Engineer: The target is thioredoxin reductase from Hamiltosporidium: MADTNDIIIIGNGPACFTAAIYAATANYKLIVIETHIIDSDTYNFNGCDKICGLENTETCSSYIEKIKEQTKNFSVKIKNGKIKSFGYKNYLYKIEIGDETIYGKSLIIDDKEIFDKYIFNKIDGRMIFKKGCDLDGKETDVSKSVFLCGSADADVEKEAIVLAASGCIAALECKEFLGLIK

The starting minibinder is: SRVEAIRSEIRYTEETMRRYERNPNRSAQSERAYRLLERFVDFLEEQLEIAEREERERRRRGQ

Modelled complex:
């Protein structure tokens, strides 16, 4: 029987995995859909040239892998692959990946391509699924249960630590939402 | 270790915040980034206290 997650996290960068760590520490049931790294050069941040700090400069990929490795200290499920379909019905997100169907109450998105493909913003700050994704056919405003970070948030500077911070904040805001809908 | 990972992230965050602080003409985007980093440091410091407590418990129990 398919389990309903509290949080579905979609991405492949430092925001995604930082969000996963801090959502897991809040005891919410979550799954990470790691968007396929092999099909794109996502190990390089858009516009991010360096990771400051240590004398031996980490690559973008080594920084992401360090954060991803920390998820192993928590019960974080990570599913790799290409999303086949994406829908919303009765306050639940439904995502098909591989031969699996994944359900969730909320989304954290750190993948600009996924956001652009399935969701659009209206001028008044509403987030609406693109045609065919809102399975109720209602043009539902999902802004309260979708949290953008990292590459999916146009207002976040593309610097590694800022990206990671945006993921943490998205997880905290998602926790507030989940506390409201108990 | 978890403690070392958190300490490293705090150091990196604070170093980045100092760069923003030295720029008197920060854009709205940069100001938002700085506020994100402030919240991140506060949260990481809470997580560090928890991780340090857990590490002390493991050492006491393991010795």

Analyst: All structures here are modeled, so every effect on binding is a prediction, not a measurement.

Engineer: What happens with Arg19→Ile and Arg39→Asn in the binder?

Analyst: Predicted affinity is much lower. Arg19, in helix 1, forms a salt bridge with target Glu159, while Arg39, in helix 2, pairs with target Glu173 and rests on Ile169. Neutral replacements cannot keep those charge pairs, a plausible cost, though the mutant has no reliable pose to inspect. The starting design remains our template.

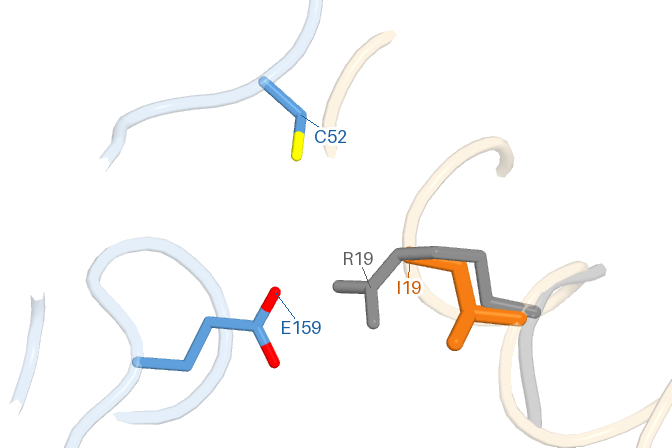
Arg19→Ile with the mutant overlaid on the earlier pose: old side chain gray, new orange, and target Cys52 and Glu159 blue. The close-ups each come from a single predicted structure, whose polar contacts are dashed; the description keeps to bonds found in a majority of the models.

Engineer: How about Tyr12→His with Arg32→Gln?

Analyst: That is predicted to weaken binding greatly. In the template, Tyr12 lies against target Tyr63 and Ile161, and Arg32 pairs with target Asp153. Histidine is smaller and more polar, and glutamine lacks the charge. Either could matter, but the mutant cannot be placed with confidence.

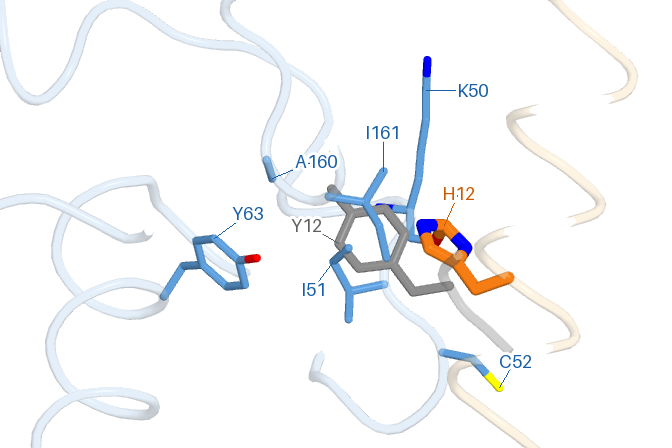
Tyr12→His near target Ile51, Tyr63 and Ile161.

Engineer: And Glu9→Trp with Arg19→Lys?

Analyst: The pair is computed to be highly unfavorable. Trp9 reaches target Ile67, Ile161 and Ala164 but gives up glutamate's hydrogen bond to Tyr63. Lys19, though still positive, loses the bridge to target Glu159, and binder Gln47 leaves target Tyr22. The added bulk apparently cannot offset these losses.

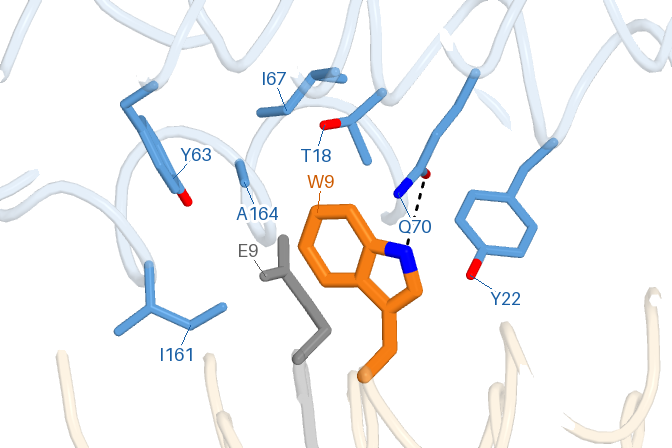
Glu9→Trp among target Tyr63, Ile67, Ile161 and Ala164.

Engineer: What do Ala5→Ser and Glu9→Ala do in helix 1?

Analyst: They are predicted to destabilize the complex severely, leaving no dependable pose. Ala5 only grazes target Gln70, whereas Glu9 hydrogen-bonds to target Tyr63 and touches Ile161. Alanine cannot make that bond, so position 9 is the likelier cause, though it is not isolated.

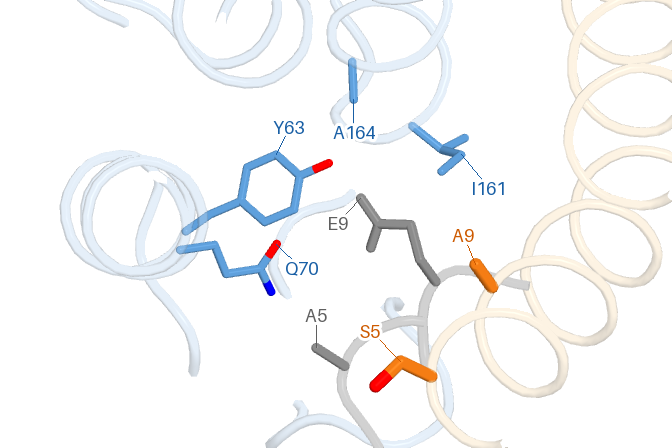
Glu9→Ala and Ala5→Ser with target Tyr63, Gln70 and Ile161.

Engineer: What about Arg2→Tyr and Leu44→Arg?

Analyst: Predicted affinity is lower. Position 2 shifts from target Phe74 to Gln70, which also hydrogen-bonds to the new Arg44; Leu44 only skims target Tyr22. Despite some gains elsewhere, binder Phe43 loses target Leu172 and binder Gln47 loses target Tyr22. This may be a poor trade of nonpolar packing for polar contact.

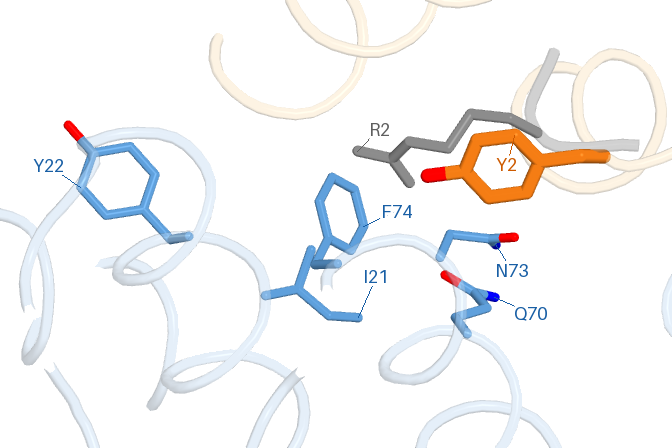
Arg2→Tyr beside target Gln70 and Phe74.

Engineer: How do Ser30→Glu and Leu36→Met fare in helix 2?

Analyst: They are predicted to strengthen binding, and this mutant becomes the template. Met36 keeps leucine's contacts with target Ser166 and Ile169 and extends to Val156. Binder Arg2 also gains a hydrogen bond to target Tyr22. Glu30 replaces a hydrogen bond to target Glu157 with a nearby like charge, so the long, flexible methionine seems the likelier benefit.

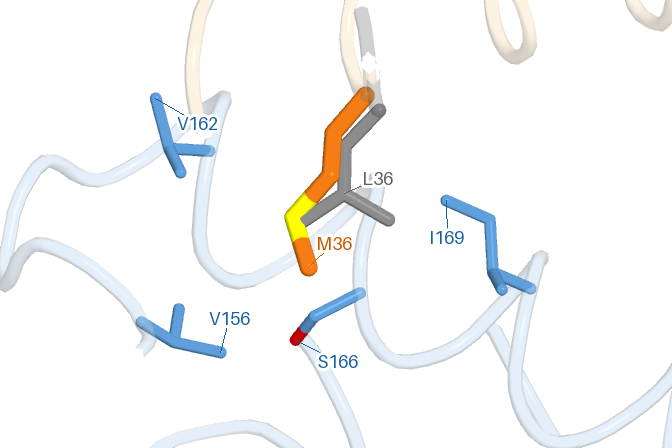
Leu36→Met with target Val156, Val162, Ser166 and Ile169.

Engineer: What follows from Tyr12→Phe and Met36→Ile?

Analyst: Predicted affinity is far lower than the new template's. Phe12 leaves target Leu54 and Tyr63 for Lys50 and Cys52. The shorter, branched Ile36 gains target Ala165 but loses Val156 and Ile169. Binder Arg2 and Glu9 also lose their hydrogen bonds to target Tyr22 and Tyr63, suggesting a wider shift.

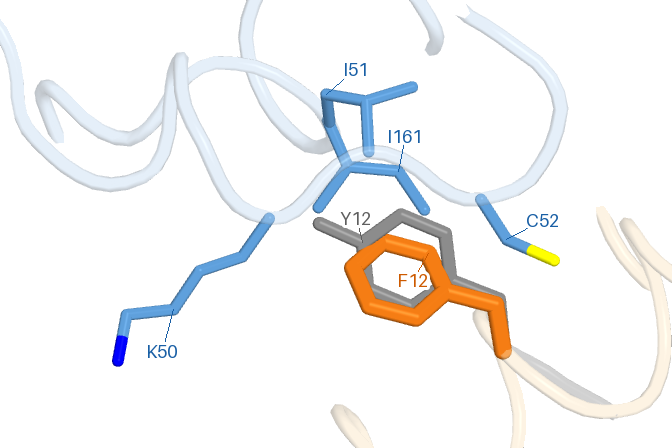
Tyr12→Phe near target Lys50, Ile51, Cys52 and Ile161, with the old binder overlaid on the new pose.

Engineer: And Arg2→Phe with Gln29→Lys?

Analyst: This is computed to be favorable, so both changes join the template. Phe2 gives up the bond to target Tyr22 but settles against Ile21 and Phe74, natural partners for a nonpolar ring. Where Gln29 touches only target Glu157, Lys29 runs along Asp155, Val156 and Glu157 and hydrogen-bonds to the Ala154 backbone. A positive charge plausibly suits this acidic loop. Binder Tyr12 and Arg32 gain bonds to the target backbone, while binder Tyr20 loses its hold on target Glu157. Neither change can be credited alone.

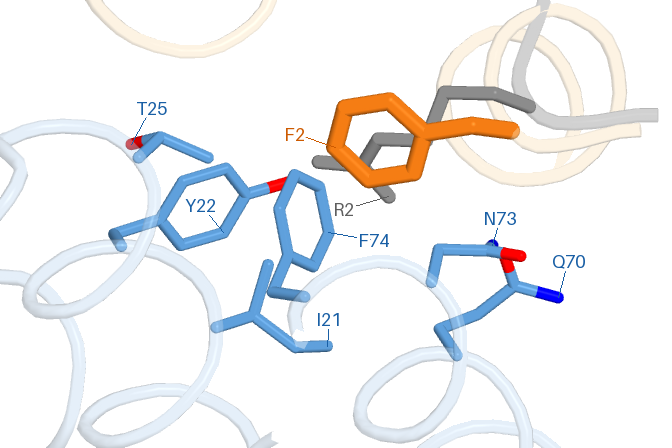
Arg2→Phe beside target Ile21, Tyr22 and Phe74.

Engineer: What about Asn25→Gly and Phe40→Tyr?

Analyst: Predicted affinity is about the same, so the template stays. Position 25, in the binder's loop, makes no lasting contact either way. Tyr40 sits on target Thr18, Ala164, Ala165 and Cys168 just as phenylalanine does, so its hydroxyl appears to add little.

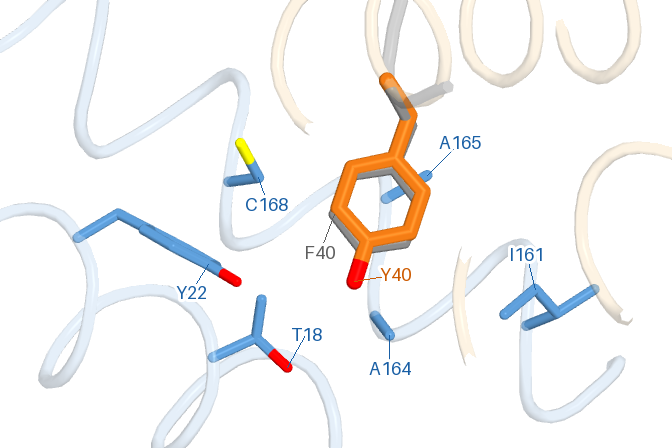
Phe40→Tyr against target Thr18, Ala164, Ala165 and Cys168.

Engineer: How do Ala5→Thr and Ser8→Tyr compare?

Analyst: They are computed to be roughly neutral and are not kept. Thr5 adds a hydrogen bond to target Gln70. Ser8 hardly reaches target Lys66, while Tyr8 covers target Leu54, Tyr63 and Lys66 and bonds to Glu58. Losses elsewhere, including binder Tyr20's bond to target Glu159, may cancel these gains.

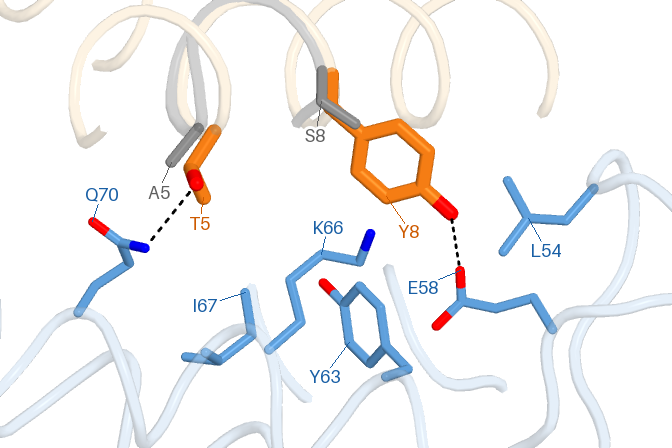
Ser8→Tyr and Ala5→Thr with target Leu54, Glu58, Tyr63, Lys66 and Gln70.

Engineer: And Ile6→Met with Glu15→Arg?

Analyst: Predicted binding is essentially unchanged, and the template stands. Either residue at position 6 merely brushes target Tyr22. Position 15 exchanges contact with target Leu54 for a backbone hydrogen bond to Gly53, seemingly an even trade.

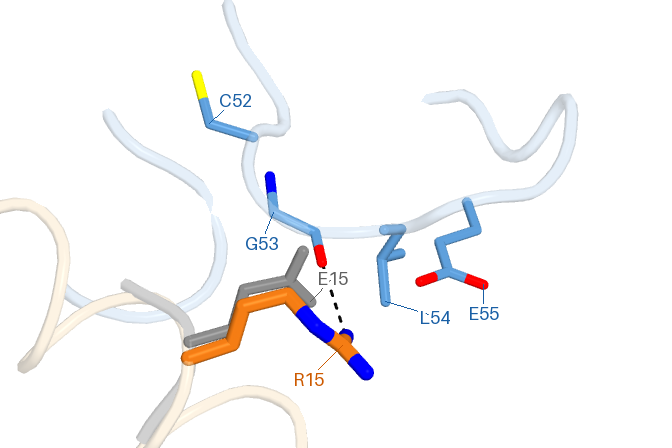
Glu15→Arg near target Gly53 and Leu54.

Engineer: What do Phe2→Leu and Arg19→Met do?

Analyst: They are predicted to weaken binding sharply. The smaller Leu2 loses target Ile21 and Phe74 and scarcely meets Asn73. Met19 avoids arginine's like-charge encounter with target Lys50 but forfeits the Glu159 salt bridge. Both ends of helix 1 thus lose a hold, and either loss could be responsible.

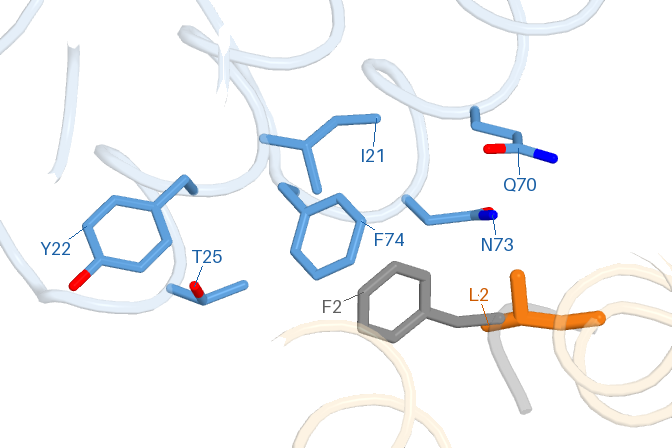
Phe2→Leu with target Ile21, Asn73 and Phe74.

Engineer: How about Tyr12→Thr and Glu15→Asn?

Analyst: The computed effect is about neutral, so neither is adopted. Thr12 loses target Tyr63 but retains Ile51, Ile161 and the hydrogen bond to the Cys52 backbone. Asn15 lets go of target Leu54, while binder Arg11 picks up target Cys52. A ring at position 12 appears dispensable here.

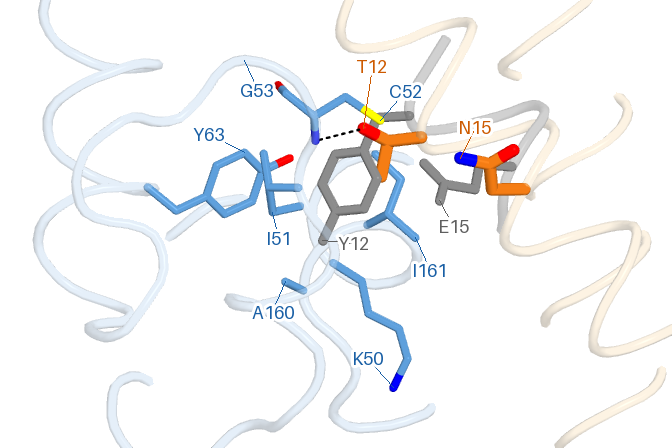
Tyr12→Thr and Glu15→Asn near target Ile51, Cys52, Tyr63 and Ile161.

Engineer: What happens with Tyr20→Val and Ala33→Ser?

Analyst: Predicted affinity stays level, leaving the template as it is. Val20 cannot keep tyrosine's hydrogen bond to target Glu159, but Ser33 forms one to target Glu157 while still touching Val162. One bond to the acidic loop may substitute for the other.

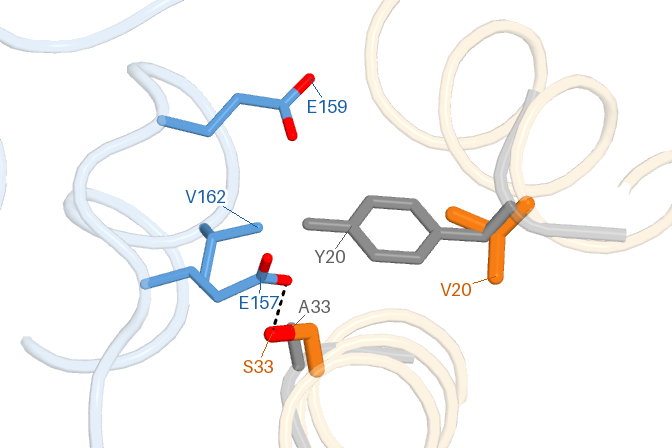
Ala33→Ser and Tyr20→Val with target Glu157, Glu159 and Val162.

Engineer: And Ser8→Glu with Tyr12→Leu?

Analyst: The complex is predicted to be about as stable, and the template is retained. Position 8 still only grazes target Lys66. Leu12 drops target Ile51 and Cys52 but keeps Tyr63 and Ile161, so nonpolar packing there may suffice without the backbone bond.

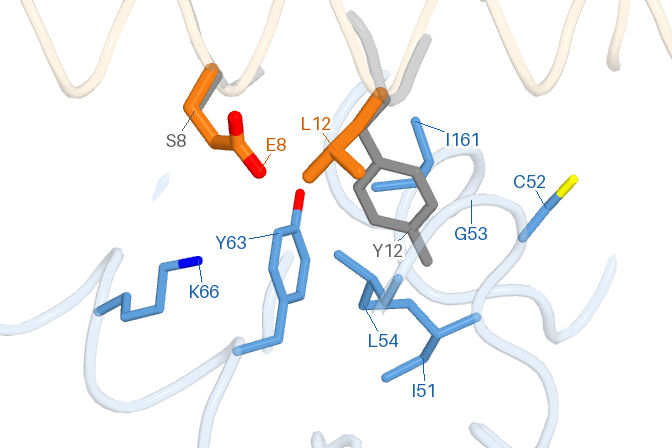
Tyr12→Leu and Ser8→Glu near target Tyr63, Lys66 and Ile161.

Engineer: What about Arg32→Val and Phe43→Met?

Analyst: They are computed to be strongly unfavorable, and no trustworthy pose emerges. Valine can reproduce neither Arg32's salt bridge to target Asp153 nor its bond to the Asp155 backbone. Methionine lacks the flat ring that Phe43 sets against target Tyr22, Cys168 and Leu172. Either loss could explain the result.

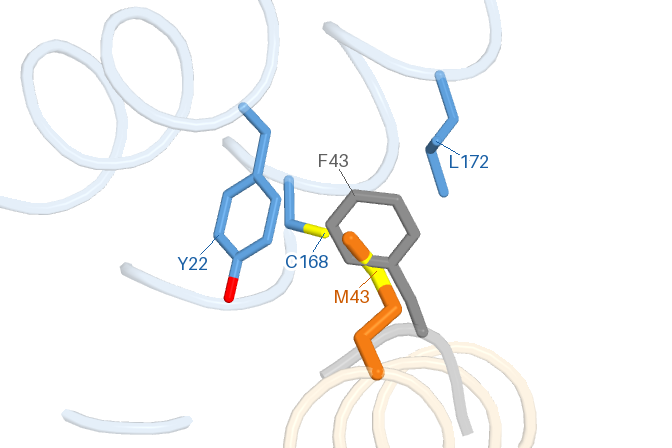
Phe43→Met beside target Tyr22, Cys168 and Leu172.

Engineer: Which design comes out best overall?

Analyst: The template carrying Arg2→Phe, Gln29→Lys, Ser30→Glu and Leu36→Met, whose predicted affinity is much higher than the starting design's: SFVEAIRSEIRYTEETMRRYERNPNRSAKEERAYRMLERFVDFLEEQLEIAEREERERRRRGQ

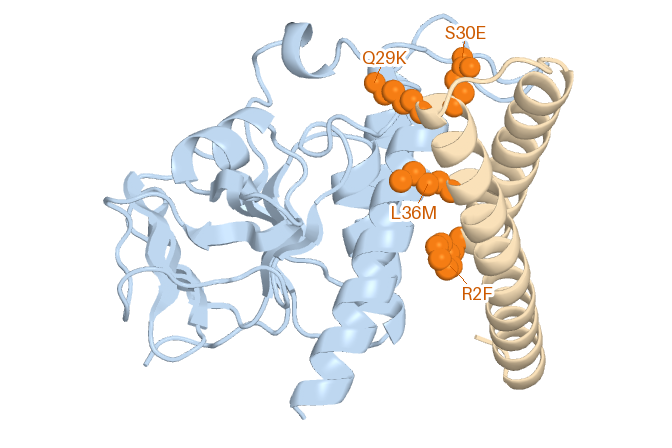
The final complex, with the target pale blue, the binder pale orange and side chains that differ from the start as orange spheres.

Engineer: What does this target want from a binder?

Analyst: Because the changes come in pairs, individual roles are inferred. The predictions favor aromatic rings at binder position 2, against target Ile21 and Phe74, and at 40 and 43, around target Cys168; tyrosine also serves at 40. At 36 they favor a long, flexible nonpolar chain spanning target Val156 and Ile169.

Facing the target's acidic loop, from Asp153 to Glu159, they favor the binder's positive Arg19, Lys29 and Arg32. They also favor keeping binder Glu9 bonded to target Tyr63.

Position 12 accepts tyrosine, threonine or leucine against target Ile161, so the losses with histidine and phenylalanine may owe much to their partner changes. Extra hydrogen bonds from positions 5, 8, 15 and 33 bring no net predicted gain in these mutants. The predictions argue against replacing Glu9 or the arginines at 19, 32 and possibly 39, shortening Met36 to isoleucine, or giving up the rings at 2 and 43.